The starting design is a 63-residue helical minibinder that lays its third helix against a NUDIX family hydrolase from Peptostreptococcus. All structures and binding outcomes here are computed predictions, and none comes from an experiment.

Target sequence: MKFTLCYLIRDGKYLMLHRTKKEVDVNKGKWIGVGGKLEEDETPAQGIVREIKEETGYDAHDCIFRGVVVFKYNNNPPEDMYLFTCQDFSGSQKICDEGDLAWVDIDKIEDLNIWDGDRIFHRLLREGKGLGEDKIYLTLDYKDDVLMSDKLEYRKDLI

Starting design: NEAELLQRLEELAVEYIREHKITDDDEAEEVFERFAKELGVKGYGIFFQFFMWRTKPLRRELR

The two are predicted to dock like this:
């Protein structure tokens, strides 16, 4: 299946979603970007704009495609995630209960409770990878809650 | 096997969400957790995040 993920960027911060609900093993309290499942008739760029509007209320104007992250999990079919960043957005952030949305300093993201594989591509994003024609192609292989391996390539023409 | 249990877990959770018109994220999480216990699934990790993303369109439609 195909998914999208975006980090909105403002004043050296990412807009993050914090899962503050009841325990689901180690998933409790995870911080993630804005994203979701790509719909059948959408391009990745269309899908991420829709997800940003739905989750945050912002209108995104120019999401930069950074690459693809392939998730492998316990012999399940792989999941492809189209990774974006966006500095050009407008409107008002929608009101969320319990602080689901928060602006977090980019240099502190790796200290948050995030998936180990996400820590890898956060580092790549901070290094400016995927801004040019060579896009991130990162394969993450999980068994249960443990990142077993990662493989990084750079590719063109992913989109 | 583990992949078949996770597939079954999702099928049961999706069926329940649809039947009971569950639209709230917290309730959907509780449904997933309940069926995980019933099936004896002990490790689902990041599969849970993709489950929440996969079921979001359904929960939105049910509103």

Along that helix, binder I46, F50 and W53 meet largely nonpolar target surfaces, while binder R54, K56 and R60 pair with target glutamates. The preceding loop hydrogen-bonds to target Y73, and acidic residues on helix 2 face target R19, K21 and K22. Each step mutates the binder's running best and is compared with it.

Q: Loop residue Y44 hydrogen-bonds to target D25 and Y73, and F50 rests against target F3, F71 and E79. What do Y44->L and F50->Y do together?

A: They are predicted to weaken binding, and no reliable pose emerges. Losing one hydroxyl or burying another could be responsible.

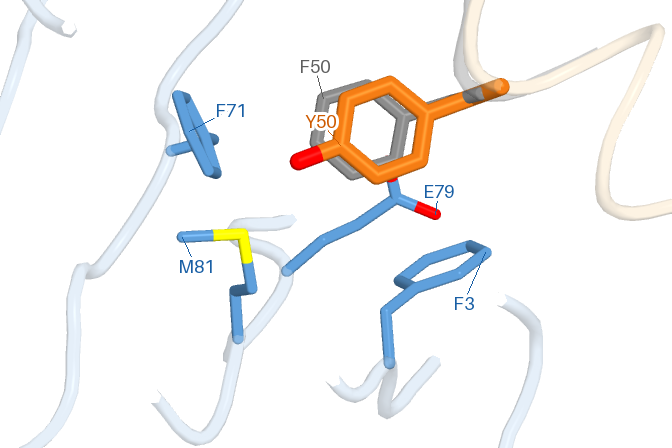
F50->Y is shown near target F3, F71, E79 and M81, with the old side chain gray, the new one orange and target residues blue. Only one of the repeated predictions is pictured each time, with dashes for its possible hydrogen bonds; the text follows the consensus of the predictions, so the two can differ.

Q: G43, in the loop, makes a backbone hydrogen bond to target Y73. What comes of G43->L?

A: It scores level with the start and is not kept. Leucine reaches target V26, but the backbone bonds from positions 43 and 44 to target Y73 disappear, suggesting an even trade.

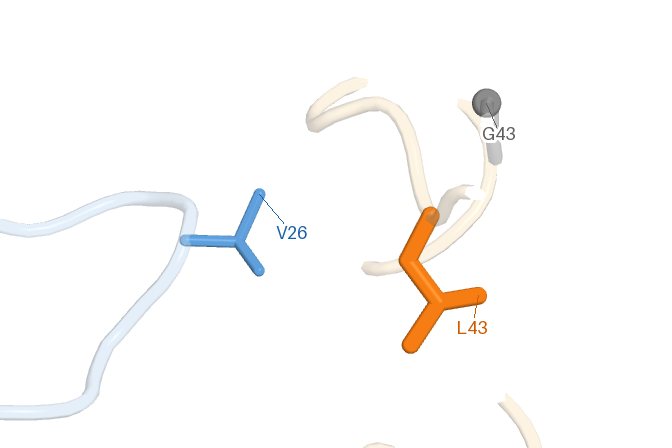
G43->L appears beside target V26, with the old binder overlaid on the new pose.

Q: E29 on helix 2 forms a salt bridge with target R19. How does E29->A fare?

A: The modelled interface improves, making this the running best. Alanine has no lasting contact with the target, so the contacts do not explain the gain.

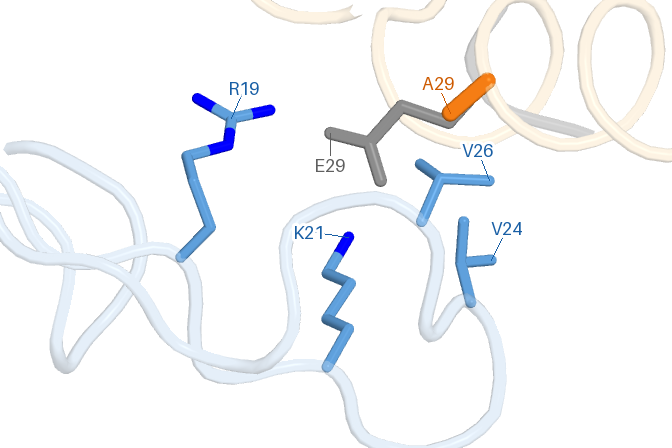
E29->A is drawn with target R19, K21, V24 and V26.

Q: F50 on helix 3 lies against target F3, F71 and E79. What is the effect of F50->I?

A: It is expected to reduce affinity sharply, and the binder cannot be placed with confidence. A shorter, branched side chain probably cannot replace a flat ring between the target's phenylalanines.

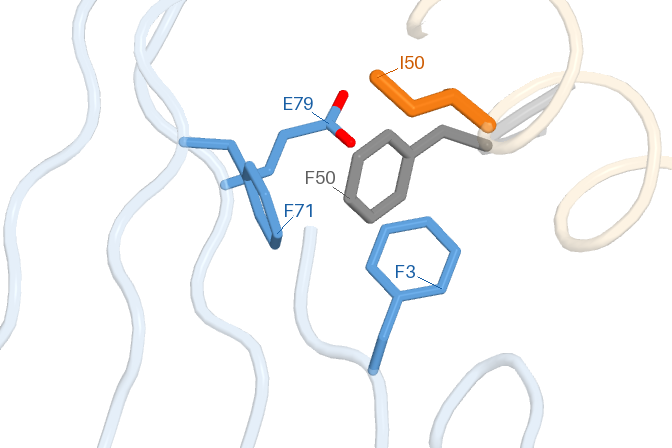
F50->I is shown among target F3, F71 and E79.

Q: A29 has no steady partner, while W53 on helix 3 covers target F3, L5, G35, G36 and M81 and hydrogen-bonds to the G35 backbone. What about A29->E with W53->H?

A: The pair scores below the running best, with an uncertain pose. Histidine may be too small and polar for this site, but the step also undoes the favorable alanine.

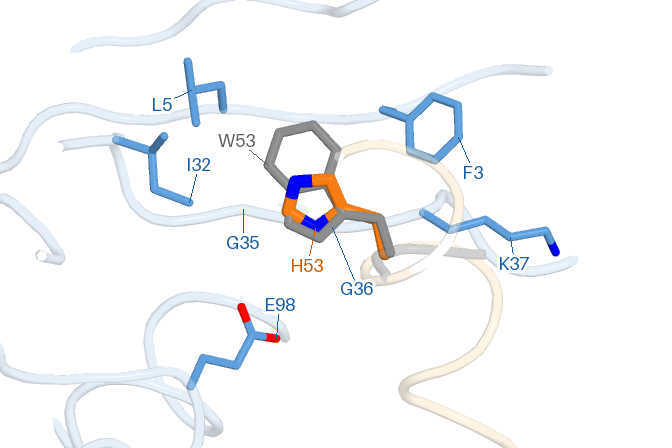
W53->H is shown with target residues including F3, L5, G35 and G36.

Q: Y44 now touches target V26 and bonds to Y73, and F47 on helix 3 leans on target Y73 and N76. What follows from Y44->A and F47->D?

A: Predicted binding is about the same, and neither mutation is kept. D47 hydrogen-bonds to target N74 and N76, and the A44 backbone to target D145. These bonds may offset the lost rings and the new charge near acidic D145.

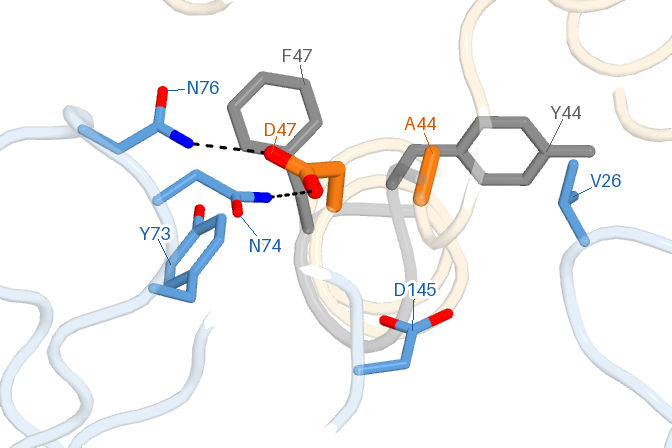
F47->D and Y44->A appear with target V26, Y73, N74, N76 and D145.

Q: G43 bonds to target Y73, and K56 on helix 3 forms salt bridges with target E51 and E55. How do G43->R and K56->N compare?

A: The modelled interface deteriorates. R43 pairs with target D144, but N56 only grazes target E55. Losing lysine's charge and reach likely outweighs the new bridge, though neither mutation is tested alone.

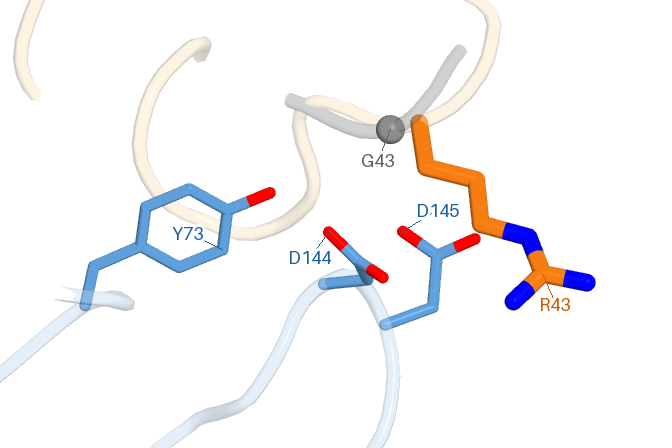
G43->R is drawn beside target Y73, D144 and D145.

Q: E2 on helix 1 sits near the like-charged target D144, and I46 on helix 3 nestles among target F71, Y73, W115 and Y142. What happens with E2->Y and I46->F?

A: Together they are predicted to diminish binding, leaving no dependable pose. Phenylalanine may crowd the aromatic pocket, although the tyrosine could also contribute.

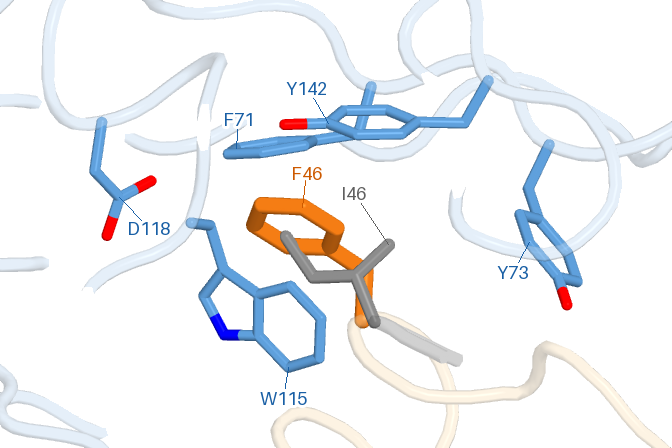
I46->F is shown with target F71, Y73, W115, D118 and Y142.

Q: E2 still lies near target D144, and E33 on helix 2 touches target V26. What do E2->Q and E33->N bring?

A: They are expected to enhance affinity, and both join the running best. Q2 brushes target N74 and D144, while N33 hydrogen-bonds to the backbone of target V24. Either the new bond or relief of charge repulsion could account for the gain.

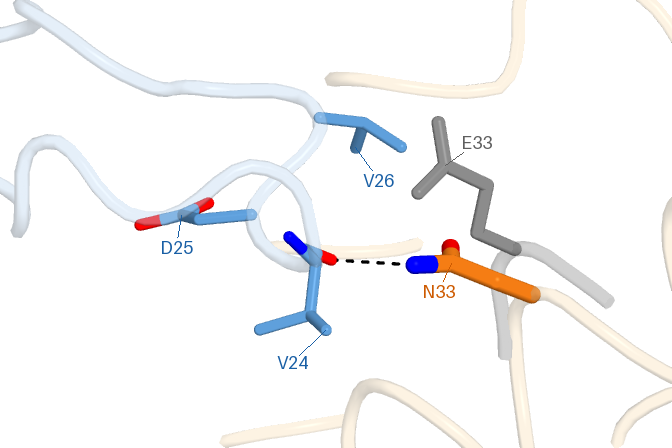
E33->N appears next to target V24, D25 and V26.

Q: G45, at the start of helix 3, makes backbone hydrogen bonds to target N27 and D145. What does G45->F do?

A: It scores far below the running best and yields no trustworthy pose. The backbone approaches the target closely here, probably leaving no room for a ring.

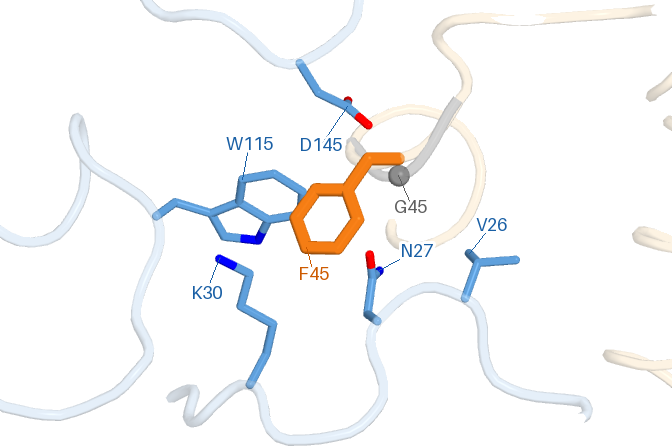
G45->F is overlaid on the earlier pose, near target V26, N27, K30, W115 and D145.

Q: G43 skims target D144 and D145, and F47 contacts target Y73 and N76. Where do G43->I and F47->L lead?

A: The modelled interface deteriorates badly. I43 meets target V26 and L47 retains target Y73, but binder I46 loses its backbone bond to target D145. Branched isoleucine may strain the loop, or losing contact with target N76 may matter.

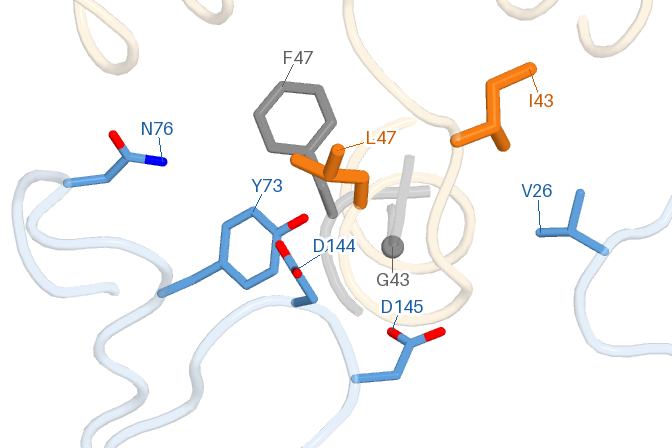
F47->L and G43->I are drawn with target V26, Y73, N76, D144 and D145.

Q: With G43 only lightly touching target D144 and D145, how does G43->N fare?

A: Expected affinity hardly moves, and glycine stays. N43 rests on target D144 and makes a backbone bond to target Y73. As with leucine, the position seems to accept a side chain without profiting from it.

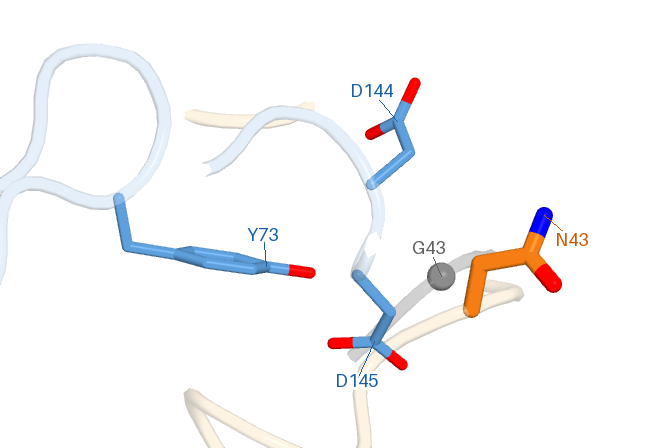
G43->N is shown beside target Y73, D144 and D145.

Q: F47 lies on target Y73 and N76, and W53 on target F3, L5, G35, G36 and M81. What results from F47->N plus W53->Y?

A: The combination is predicted to weaken binding greatly, and its pose is unresolved. Since position 47 accepted aspartate in another pairing, the lost tryptophan is the likelier cause, though this step cannot separate them.

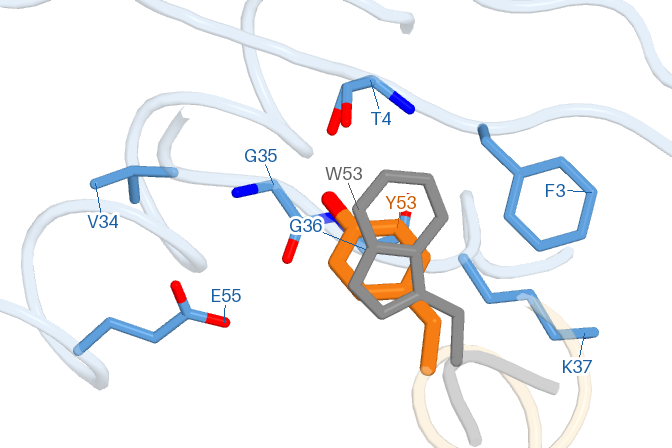
W53->Y is overlaid on the earlier pose, near target residues including F3, G35, G36 and K37.

Q: W53 spans that same patch, from target F3 to M81. What about W53->F alone?

A: It scores below the running best. Phenylalanine touches target F3, I32, G35 and G36 but no longer reaches L5 or M81, suggesting that the site needs tryptophan's larger double ring.

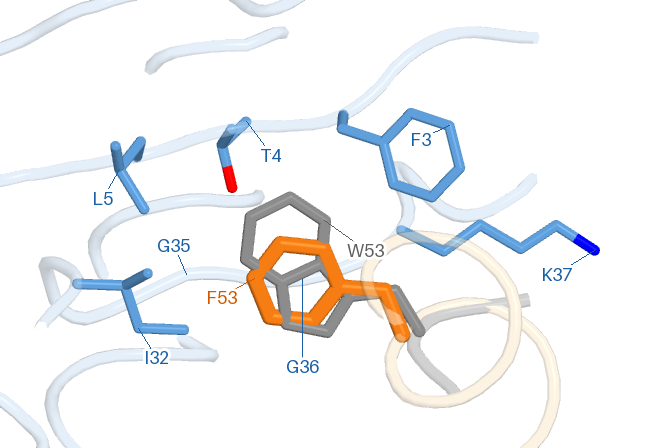
W53->F appears with target residues including F3, L5, I32, G35 and G36.

Q: The binder's own D25, on helix 2, has no persistent target contact. What does D25->A change?

A: It is predicted to boost binding substantially and becomes the running best. A25 settles against target E98, and binder D26 switches its salt bridge from target K22 to R19. Removing a negative charge probably lets the helix approach this acidic loop.

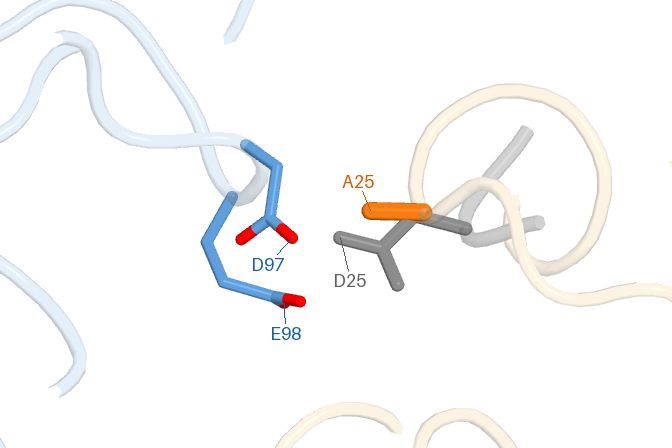
D25->A is drawn next to target D97 and E98.

Q: G43 grazes target N74, D144 and D145, while R60 on helix 3 pairs with target E54 near the like-charged R50. How do G43->L and R60->Y perform?

A: They are expected to reduce affinity markedly. L43 finds no steady partner, and Y60 touches target E54 and hydrogen-bonds to E55. G43->L alone was neutral in the starting design, which points to the lost salt bridge.

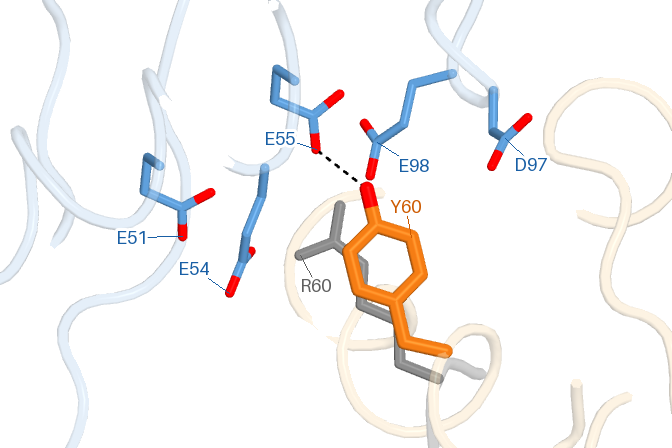
R60->Y is shown with target E51, E54, E55, D97 and E98.

Q: I46 fits against target Y73, W115 and Y142, with a backbone bond to target D145. What is the effect of I46->L?

A: The variant scores on a par with the running best, so isoleucine remains. Leucine keeps those contacts and adds target F71, so the pocket appears to suit either aliphatic shape.

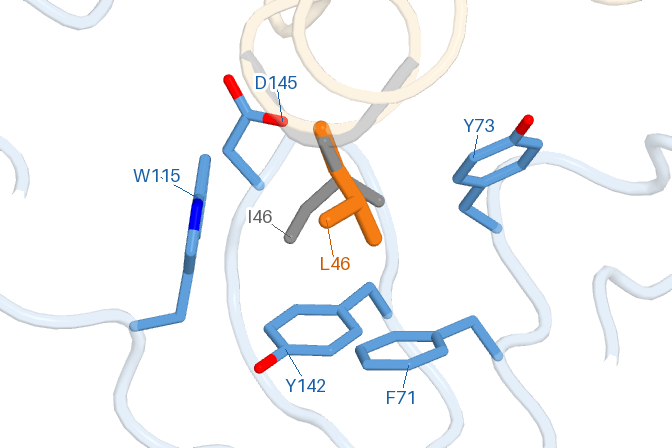
I46->L appears among target F71, Y73, W115, Y142 and D145.

Q: R59 on helix 3 forms a salt bridge with target E98. What happens with R59->G?

A: The modelled interface deteriorates severely. Glycine makes no stable contact, and binder A25 also loses its hold on target E98. The missing charge and glycine's tendency to loosen helices may both contribute.

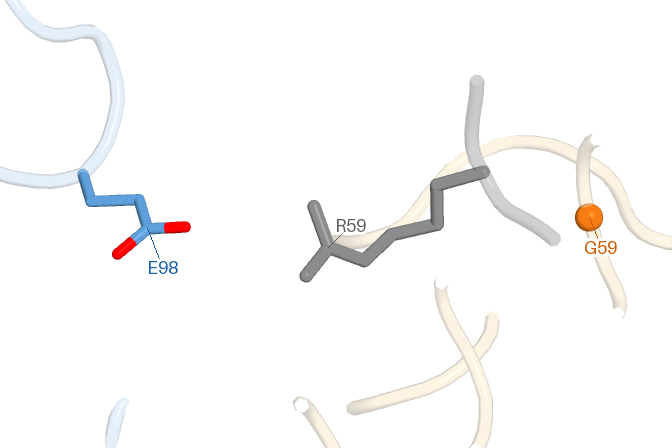
R59->G is drawn beside target E98.

The best design overall carries E2->Q, D25->A, E29->A and E33->N. It scores far above the start, with a confidently predicted interface.

Final design: NQAELLQRLEELAVEYIREHKITDADEAAEVFNRFAKELGVKGYGIFFQFFMWRTKPLRRELR

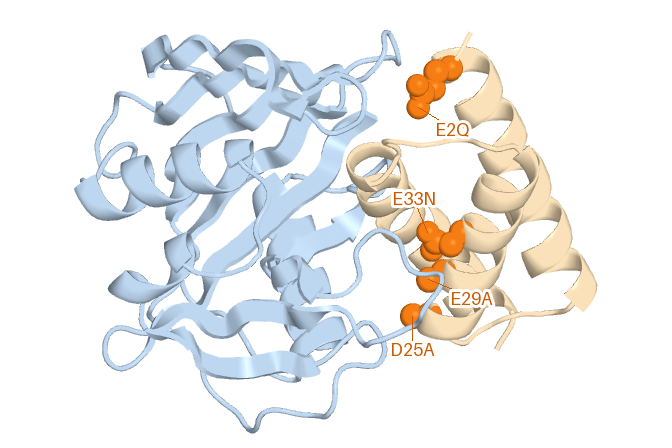
The final complex shows the target in pale blue and the binder in pale orange, with side chains that differ from the start as orange spheres.

Against this target, the predictions favor an interface carried by helix 3: glycine at binder position 45 for a close backbone approach, isoleucine or leucine at 46 for the aromatic pocket, phenylalanine at 50 against target F3 and F71, and tryptophan at 53 to reach target L5 and M81. They also favor long, positive side chains at 56, 59 and 60, facing target E51, E55, E98 and E54, although only position 59 is tested alone.

On the other helices, the predictions prefer alanine to acidic residues at 25 and 29, and neutral amides at 2 and 33 as a pair. Positions 43, 44 and 47 tolerate some substitutions without predicted gain. The changes to avoid are bulk at 45, smaller side chains at 50 or 53, loss of positive charge at the end of helix 3, and negative charge facing target E98.